Engineer: The target is a lipocalin-like domain-containing protein from an Alphaproteobacteria bacterium: MGIKLEELDGRYEIRSETSDGGPYRINGDGVTEVKDGRTYRKDQNGFIWESRFSISGKDKIMLESTLDPSLADEDFFIKDNKNNLTREKVTYKGELIVREERGRLVLRGEIKHGIVTTRITMTRINA

The starting nanobody, numbered sequentially rather than by an antibody scheme, is: QVQLQESGGGLVQPGGSLRLSCAASGTIVVPPNMGWYRQAPGKERELVASIRVGGNTEYAESVEGRFTISRDNVKNTLYLQMNSLKPEDTAMYYCRDIRTNSWGQGTQVTVSS

Here is the predicted structure of the unmutated complex.
Amino acid sequence: MGIKLEELDGRYEIRSETSDGGPYRINGDGVTEVKDGRTYRKDQNGFIWESRFSISGKDKIMLESTLDPSLADEDFFIKDNKNNLTREKVTYKGELIVREERGRLVLRGEIKHGIVTTRITMTRINA
Amino acid sequence: QVQLQESGGGLVQPGGSLRLSCAASGTIVVPPNMGWYRQAPGKERELVASIRVGGNTEYAESVEGRFTISRDNVKNTLYLQMNSLKPEDTAMYYCRDIRTNSWGQGTQVTVSS
């Protein structure tokens, strides 16, 4: 079954784990809204996280996640994809596999952020 | 979210050395200001040393010249080299992301003859 972009819309529970070369550690969980294949979140430090989904295959989607530090305090830096410090917007990419599990849409995959790898599971919950 | 984990504590004789590490893993955000704090039994937690992302450092008077703080911004790892250790340096040592007020669980340093 081919997934259409609009079929990704809804509320999702997110679980994530990260590693920078060692064991994976739980990064936390949360809830996010996917609307028109996009997400938006401003965190406590003023960082803007925007993600865009696109269809890359039958059961595959590409996630482009952009971190924008411009509204954060000027002391904050992020690492770009070459592990250089920057205050400029950086886009990270990862491929997620789409499955239906127990009647719910589940998106699962990894995103690379320089030396940091984030494993993500997004499980759709009823909006 | 920054996760902080200290290591490198232990038992050492006076005059000895230890190197503490604090891994700030799982983040692409580079903490702007990191520090080591310590708390001895019956005392308040106190700043030992801090270091900014740009390399500027501050030290408590009691450790200056003996301790060296450093950081690796690529690995997001904070270090404390402790030389010429004294019994009064005995404490639980904590890593802190100063800006976000995030703390590690601590590592024990015990200096005894």

Analyst: All structures and binding effects here are predicted by computation, not measured in a laboratory.

Engineer: What does R99->P in the binder's CDR3 do?

Analyst: The predicted effect is neutral, so the starting design stays. Arginine forms salt bridges with target D73 and D75 and rests against target F76, while proline keeps only the F76 contact. This suggests that those salt bridges contribute little net benefit.

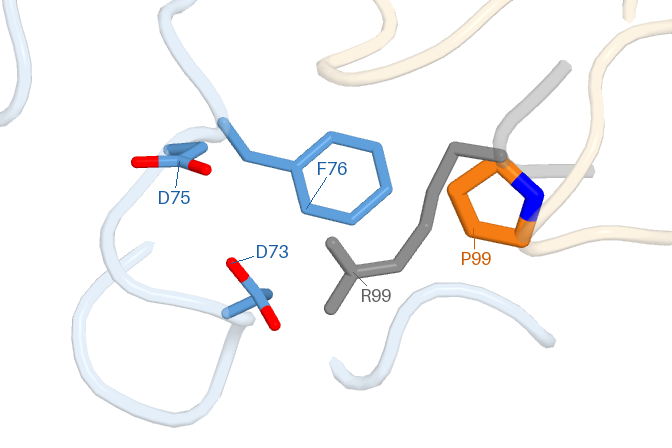
R99->P beside target D73, D75 and F76, with the old side chain gray, the new one orange and target residues blue. These views use one predicted model apiece and draw its polar contacts as dashes; the description keeps to bonds found in a majority of the models.

Engineer: What about V30->F in CDR1?

Analyst: That mutant underperforms in silico and is dropped. Both residues make a backbone hydrogen bond with target F77 and lie against F77 and L85. The ring also reaches target K79, and binder N73 and V74 gain hydrogen bonds, so the contacts don't explain the decline.

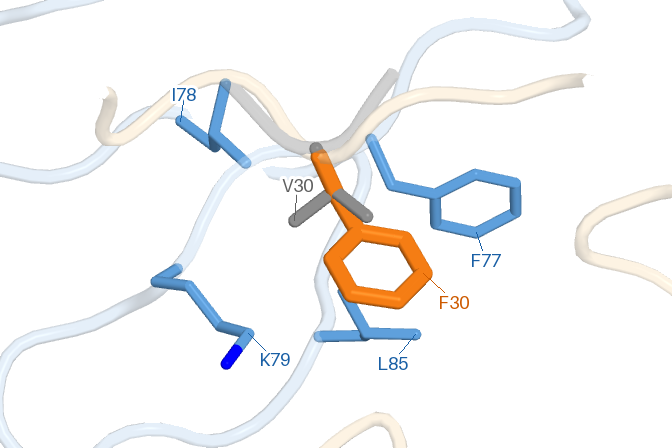
V30->F with target F77, I78, K79 and L85.

Engineer: And T100->V in CDR3?

Analyst: It is expected to leave affinity about the same, and is not kept. Threonine and valine both just graze target N45, so trading a hydroxyl for a methyl probably matters little here.

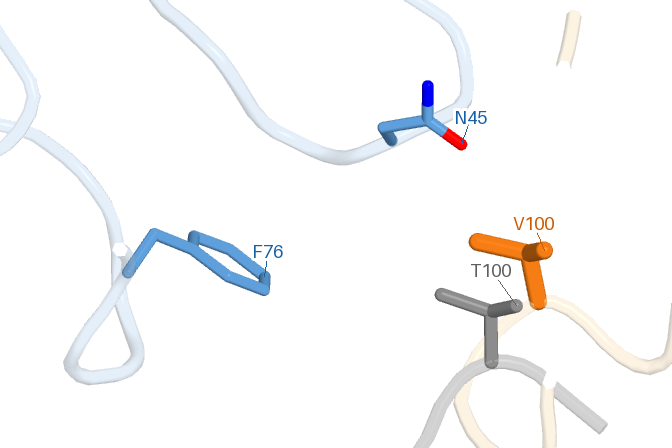
T100->V near target N45 and F76.

Engineer: How do I28->L and P32->L fare together in CDR1?

Analyst: The pair is computed to be strongly unfavorable. Binder I28 nestles among target W49, L67, Y92 and H113, with a backbone hydrogen bond to K79, while binder P32 lies against target D75 and F76. The mutant cannot be placed reliably on the target. Altered branching at 28 or lost rigidity at 32 could be responsible.

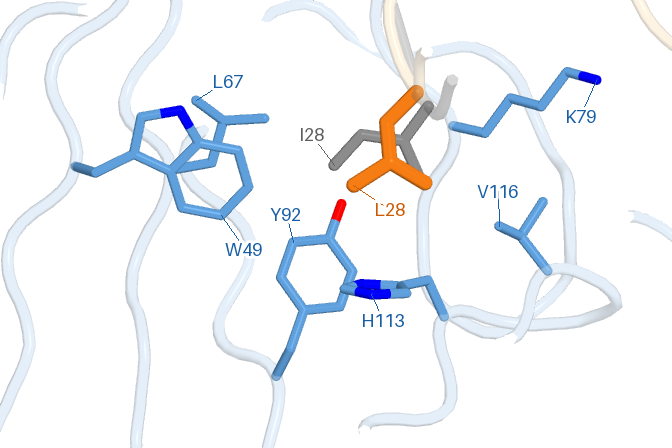
I28->L among target W49, L67, K79, Y92, H113 and V116.

Engineer: What about T27->V with I28->T, in the same loop?

Analyst: By the model, this mutant is about as likely to bind, and neither substitution is kept. Position 27 brushes target K79 and V116 either way. The smaller T28 loses target W49 and H113 but retains L67, Y92 and the backbone bond to K79, which may be enough in this pairing.

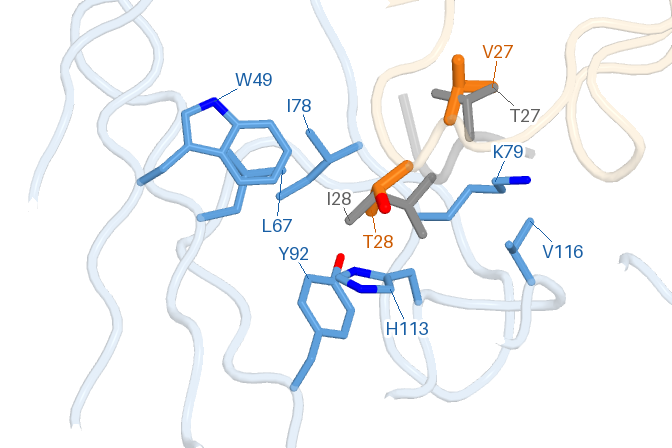
I28->T and T27->V with target W49, L67, I78, K79, Y92, H113 and V116.

Engineer: And if I28->T comes with V30->T?

Analyst: The predicted effect is strongly negative, and no dependable bound arrangement emerges. Since T28 is tolerated alongside V27, suspicion falls on placing a hydroxyl where binder V30 meets the nonpolar target F77 and L85. No mutant isolates V30->T, though, so the combination may be the problem.

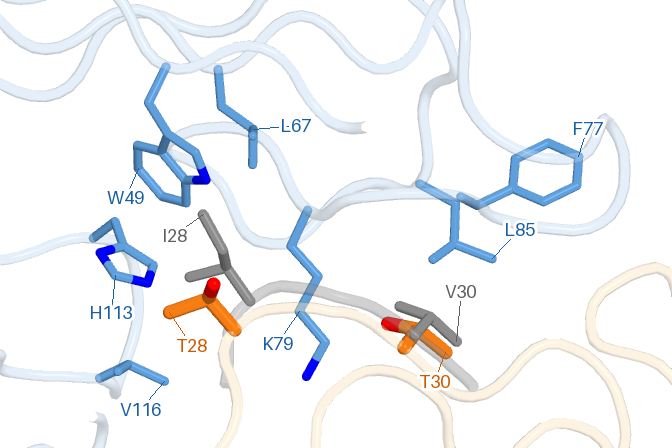
I28->T and V30->T with target W49, L67, F77, K79 and L85.

Engineer: What happens with R99->Y in CDR3?

Analyst: It outperforms the start in silico and becomes the best design so far. Tyrosine gives up the salt bridges to target D73 and D75 and instead leans against D73 while keeping F76. A broad aromatic ring plausibly suits that surface better than a flexible charged chain.

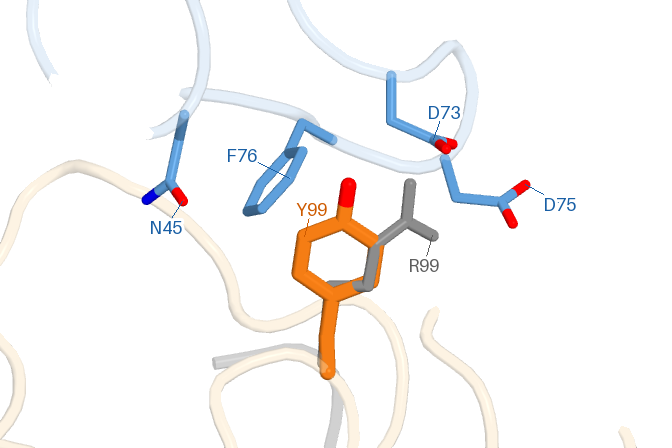
R99->Y beside target N45, D73, D75 and F76.

Engineer: On that design, what do V29->I in CDR1 and I98->D in CDR3 do?

Analyst: Together they are expected to enhance affinity, and both carry forward. I29 keeps valine's contacts with target F47 and F76, and its extra carbon may fill that aromatic patch better. D98 skims target N45 and F76, whereas I98 has no lasting contact. Binder V30 gains target K79, binder Y99 shifts from target D73 to N45, and binder Q3 loses its hydrogen bond to target I26. Neither substitution can be credited alone.

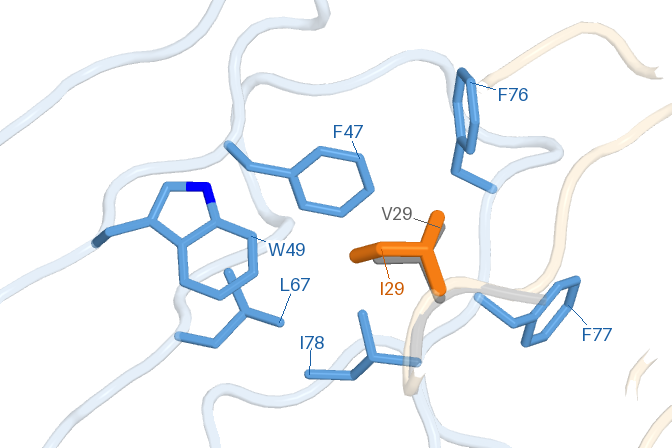
V29->I among target F47, W49, L67, F76, F77 and I78.

Engineer: How does P31->Y in CDR1 fare?

Analyst: The mutant is far less likely to bind, by the model, and its position on the target is uncertain. P31 makes only glancing contact with target D75 and F76, so its value may lie in shaping the loop.

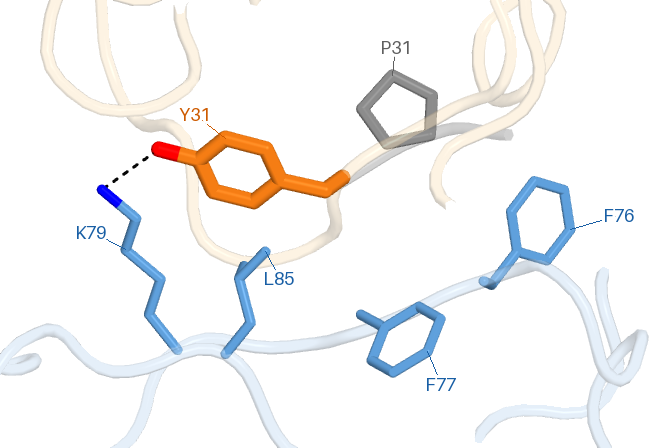
P31->Y near target F76, F77, K79 and L85.

Engineer: What about D98->E in CDR3?

Analyst: The predicted effect is negative, so D98 stays. Glutamate keeps the charge but loses the light touch on target N45 and F76. The shorter chain may fit better, although such faint contacts are a thin explanation.

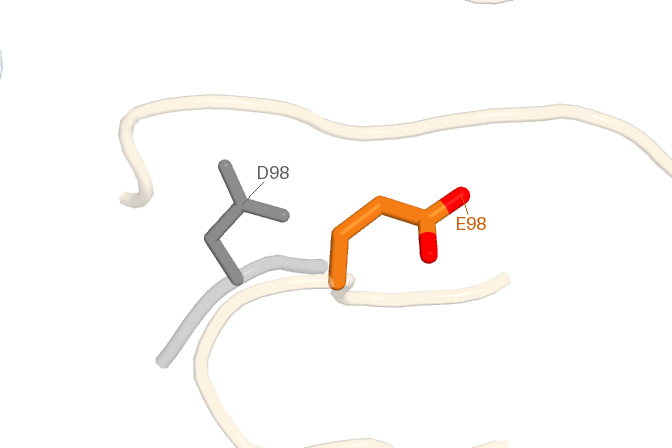
D98->E, with no target residue close enough to be drawn.

Engineer: And R52->I in CDR2 together with Y99->F in CDR3?

Analyst: This mutant underperforms the best design so far by a wide margin in silico. Isoleucine loses the salt bridge to target D75 and offers no replacement, while F99 keeps tyrosine's contacts with target N45 and F76. Binder V30 and V74 also come away from target L85 and N83, respectively. The lost charge pair is the likelier cause, but the missing tyrosine hydroxyl could contribute.

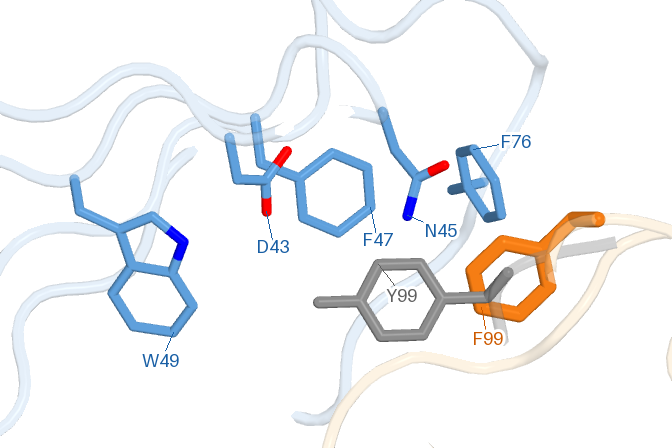
Y99->F with target D43, N45, F47, W49 and F76.

Engineer: What does Y99->D do by itself?

Analyst: It is expected to reduce affinity, so tyrosine remains. Aspartate still meets target F76 but no longer N45. Binder Q3 regains its hydrogen bond to target I26, while binder T27 loses one to target K79. A small acid probably covers F76 less well, and may be unwelcome near the target's acidic loop.

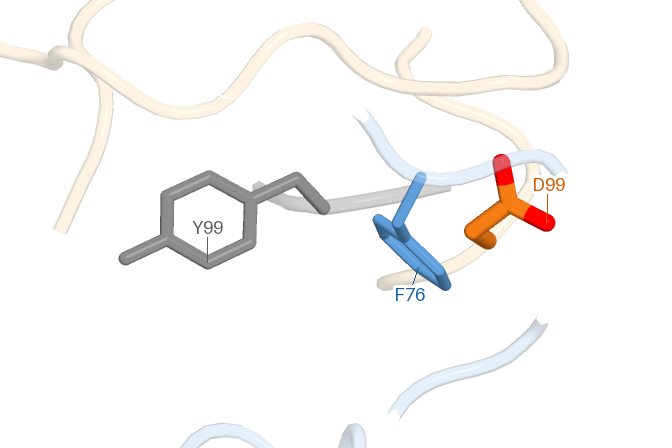
Y99->D beside target F76, with the old binder laid onto the new pose.

Engineer: How about P32->Y in CDR1?

Analyst: That substitution is computed to be highly unfavorable. Proline sits against target D75 and F76, whereas the tyrosine mutant has no trustworthy placement from which to read contacts. A compact, rigid residue may be what fits here.

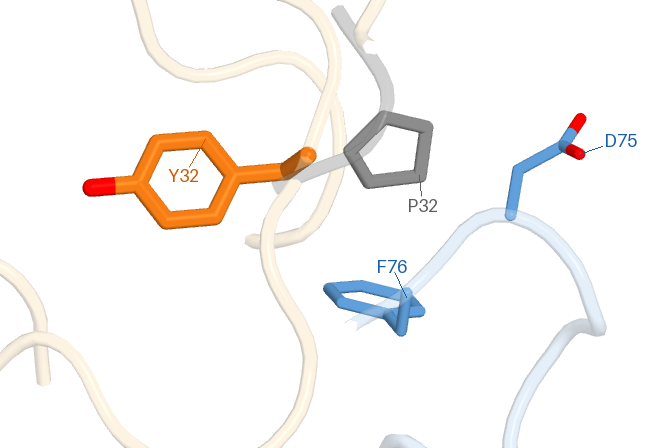
P32->Y near target D75 and F76, with the mutant laid onto the earlier design's pose.

Engineer: And I28->K combined with P32->L?

Analyst: By the model, binding is much less likely, and the complex is again poorly defined. Lysine would bring a charge to the largely nonpolar patch around target W49, L67 and Y92. However, both mutants containing P32->L fare very poorly, so the lysine's share is unknown.

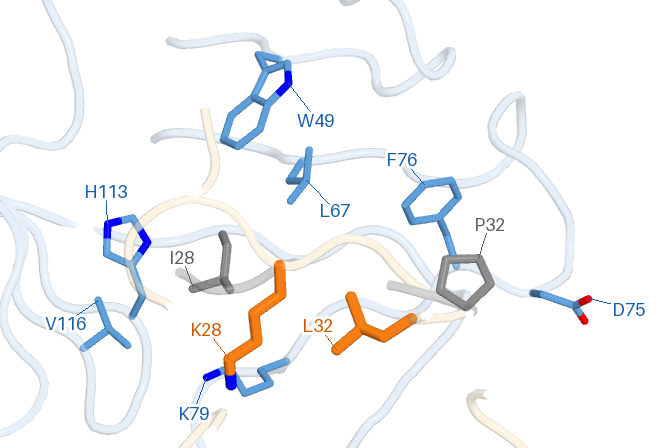
I28->K and P32->L laid onto the earlier design's pose, with target W49, L67, D75, F76, K79, H113 and V116.

Engineer: What does I29->T in CDR1 do?

Analyst: It is expected to reduce affinity sharply. Threonine holds on to target F47 but loses F76. Binder V74 also loses target N83, although binder Y99 regains target D73. A smaller, polar side chain seems poorly suited to spanning the target's phenylalanines, and I29 stays.

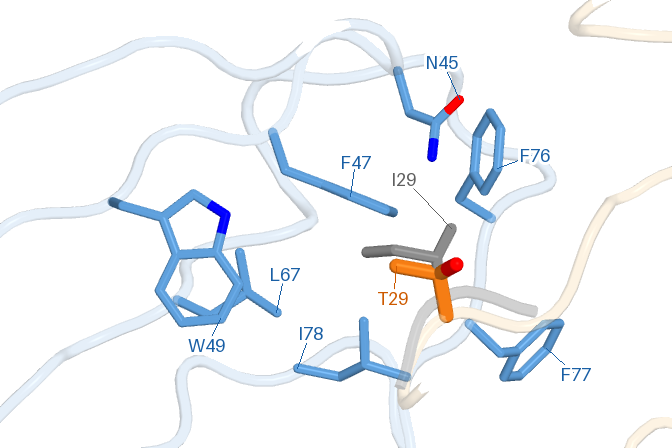
I29->T among target N45, F47, W49, L67, F76, F77 and I78.

Engineer: What about P31->A in the same loop?

Analyst: The predicted effect is strongly negative. Proline's faint contacts with target D75 and F76 give way to an uncertain binding position. Since small alanine and large tyrosine both fare so poorly, proline's backbone constraint is a better explanation than size.

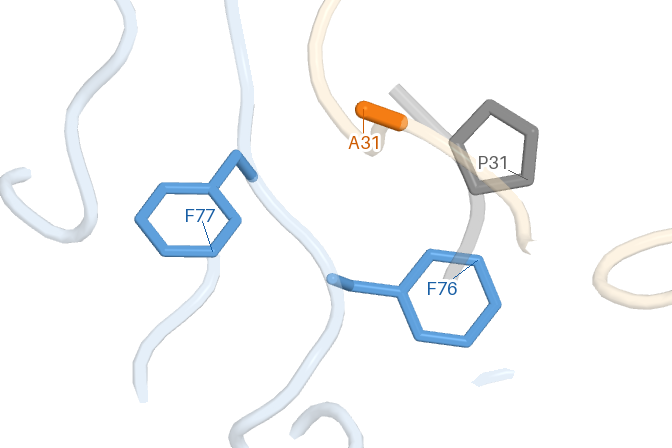
P31->A near target F76 and F77, with the mutant laid onto the earlier design's pose.

Engineer: How does G54->R in CDR2 fare?

Analyst: It is computed to be favorable, and this mutant becomes the best design so far. Glycine has no persistent contact, whereas arginine forms a salt bridge with target D75 and lies along F77. Its charged tip and long stem appear to suit an acid beside an aromatic ring. Binder V53 also gains target D75, and binder S25 hydrogen-bonds to target R25, while binder V74 and Y99 lose target N83 and N45, respectively.

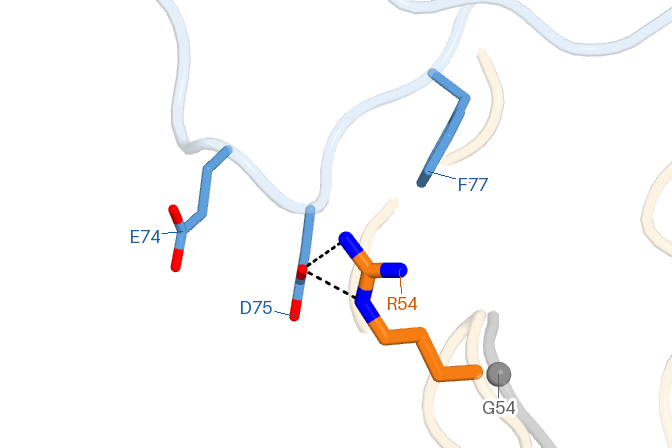
G54->R beside target E74, D75 and F77.

Engineer: With that in place, what does P32->F in CDR1 do?

Analyst: It underperforms in silico, so proline stays. Phenylalanine keeps target D75 and F76 and adds E74, with further gains at binder I28, D98 and Y99. But binder I29 loses target F76, binder R52 loses its salt bridge to target D75, and binder S25 loses target R25. The ring may make room for itself at the expense of more useful interactions.

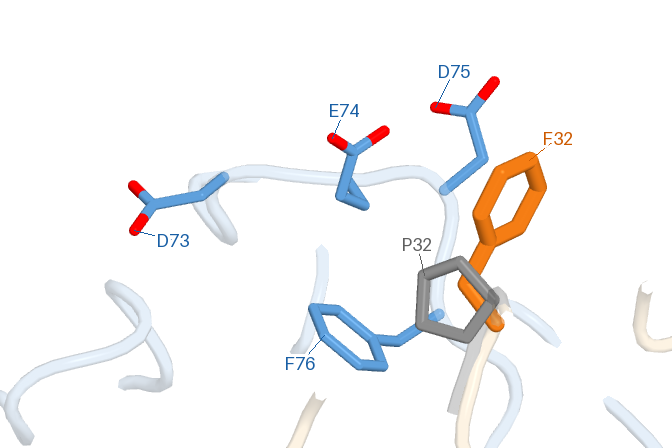
P32->F with target D73, E74, D75 and F76.

Engineer: And N33->R in CDR1?

Analyst: The predicted effect is roughly neutral, and the substitution is not kept. Neither residue engages the target consistently. Binder S25 loses its hydrogen bond to target R25, which suggests that this bond is dispensable.

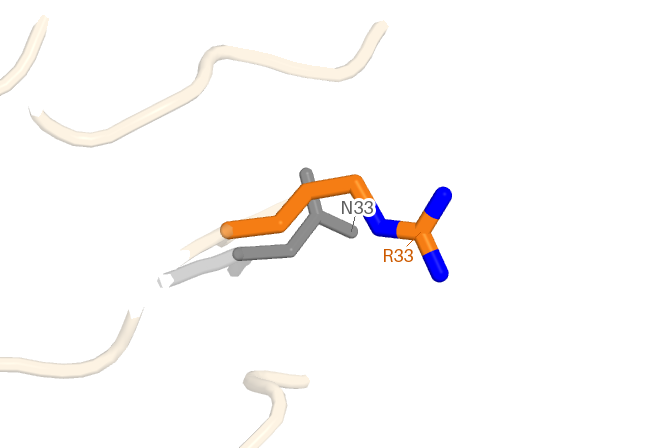
N33->R, with no target residue near enough to be drawn.

Engineer: Which design is best overall?

Analyst: The one carrying V29->I, G54->R, I98->D and R99->Y. It far outperforms the start in silico, and its interface is predicted with confidence. Its sequence is: QVQLQESGGGLVQPGGSLRLSCAASGTIIVPPNMGWYRQAPGKERELVASIRVRGNTEYAESVEGRFTISRDNVKNTLYLQMNSLKPEDTAMYYCRDDYTNSWGQGTQVTVSS

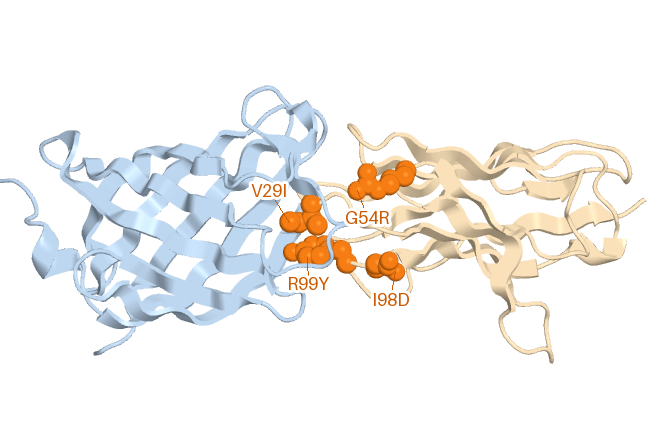
The whole final complex, with the target pale blue, the binder pale orange and side chains that differ from the start as orange spheres.

Engineer: What does this target want from a binder?

Analyst: The predictions favor a CDR1 whose backbone pairs with target K79 and F77 through binder positions 28 and 30, supported by branched, nonpolar side chains. Binder I28 meets target L67, Y92 and H113, although threonine is tolerated there alongside V27. Binder I29 covers target F47, W49 and F76, and binder V30 lies against target F77, K79 and L85. Prolines are favored at binder 31 and 32, probably to hold the loop's shape.

Around that core, the predictions favor arginines at binder 52 and 54 to pair with target D75, tyrosine at 99 against target F76, and aspartate over glutamate at 98. They argue against threonine at 29, an aromatic ring at 30 and replacing either proline. Less certainly, since the evidence comes from paired substitutions, they also disfavor a charge at 28, a polar residue at 30 and giving up R52.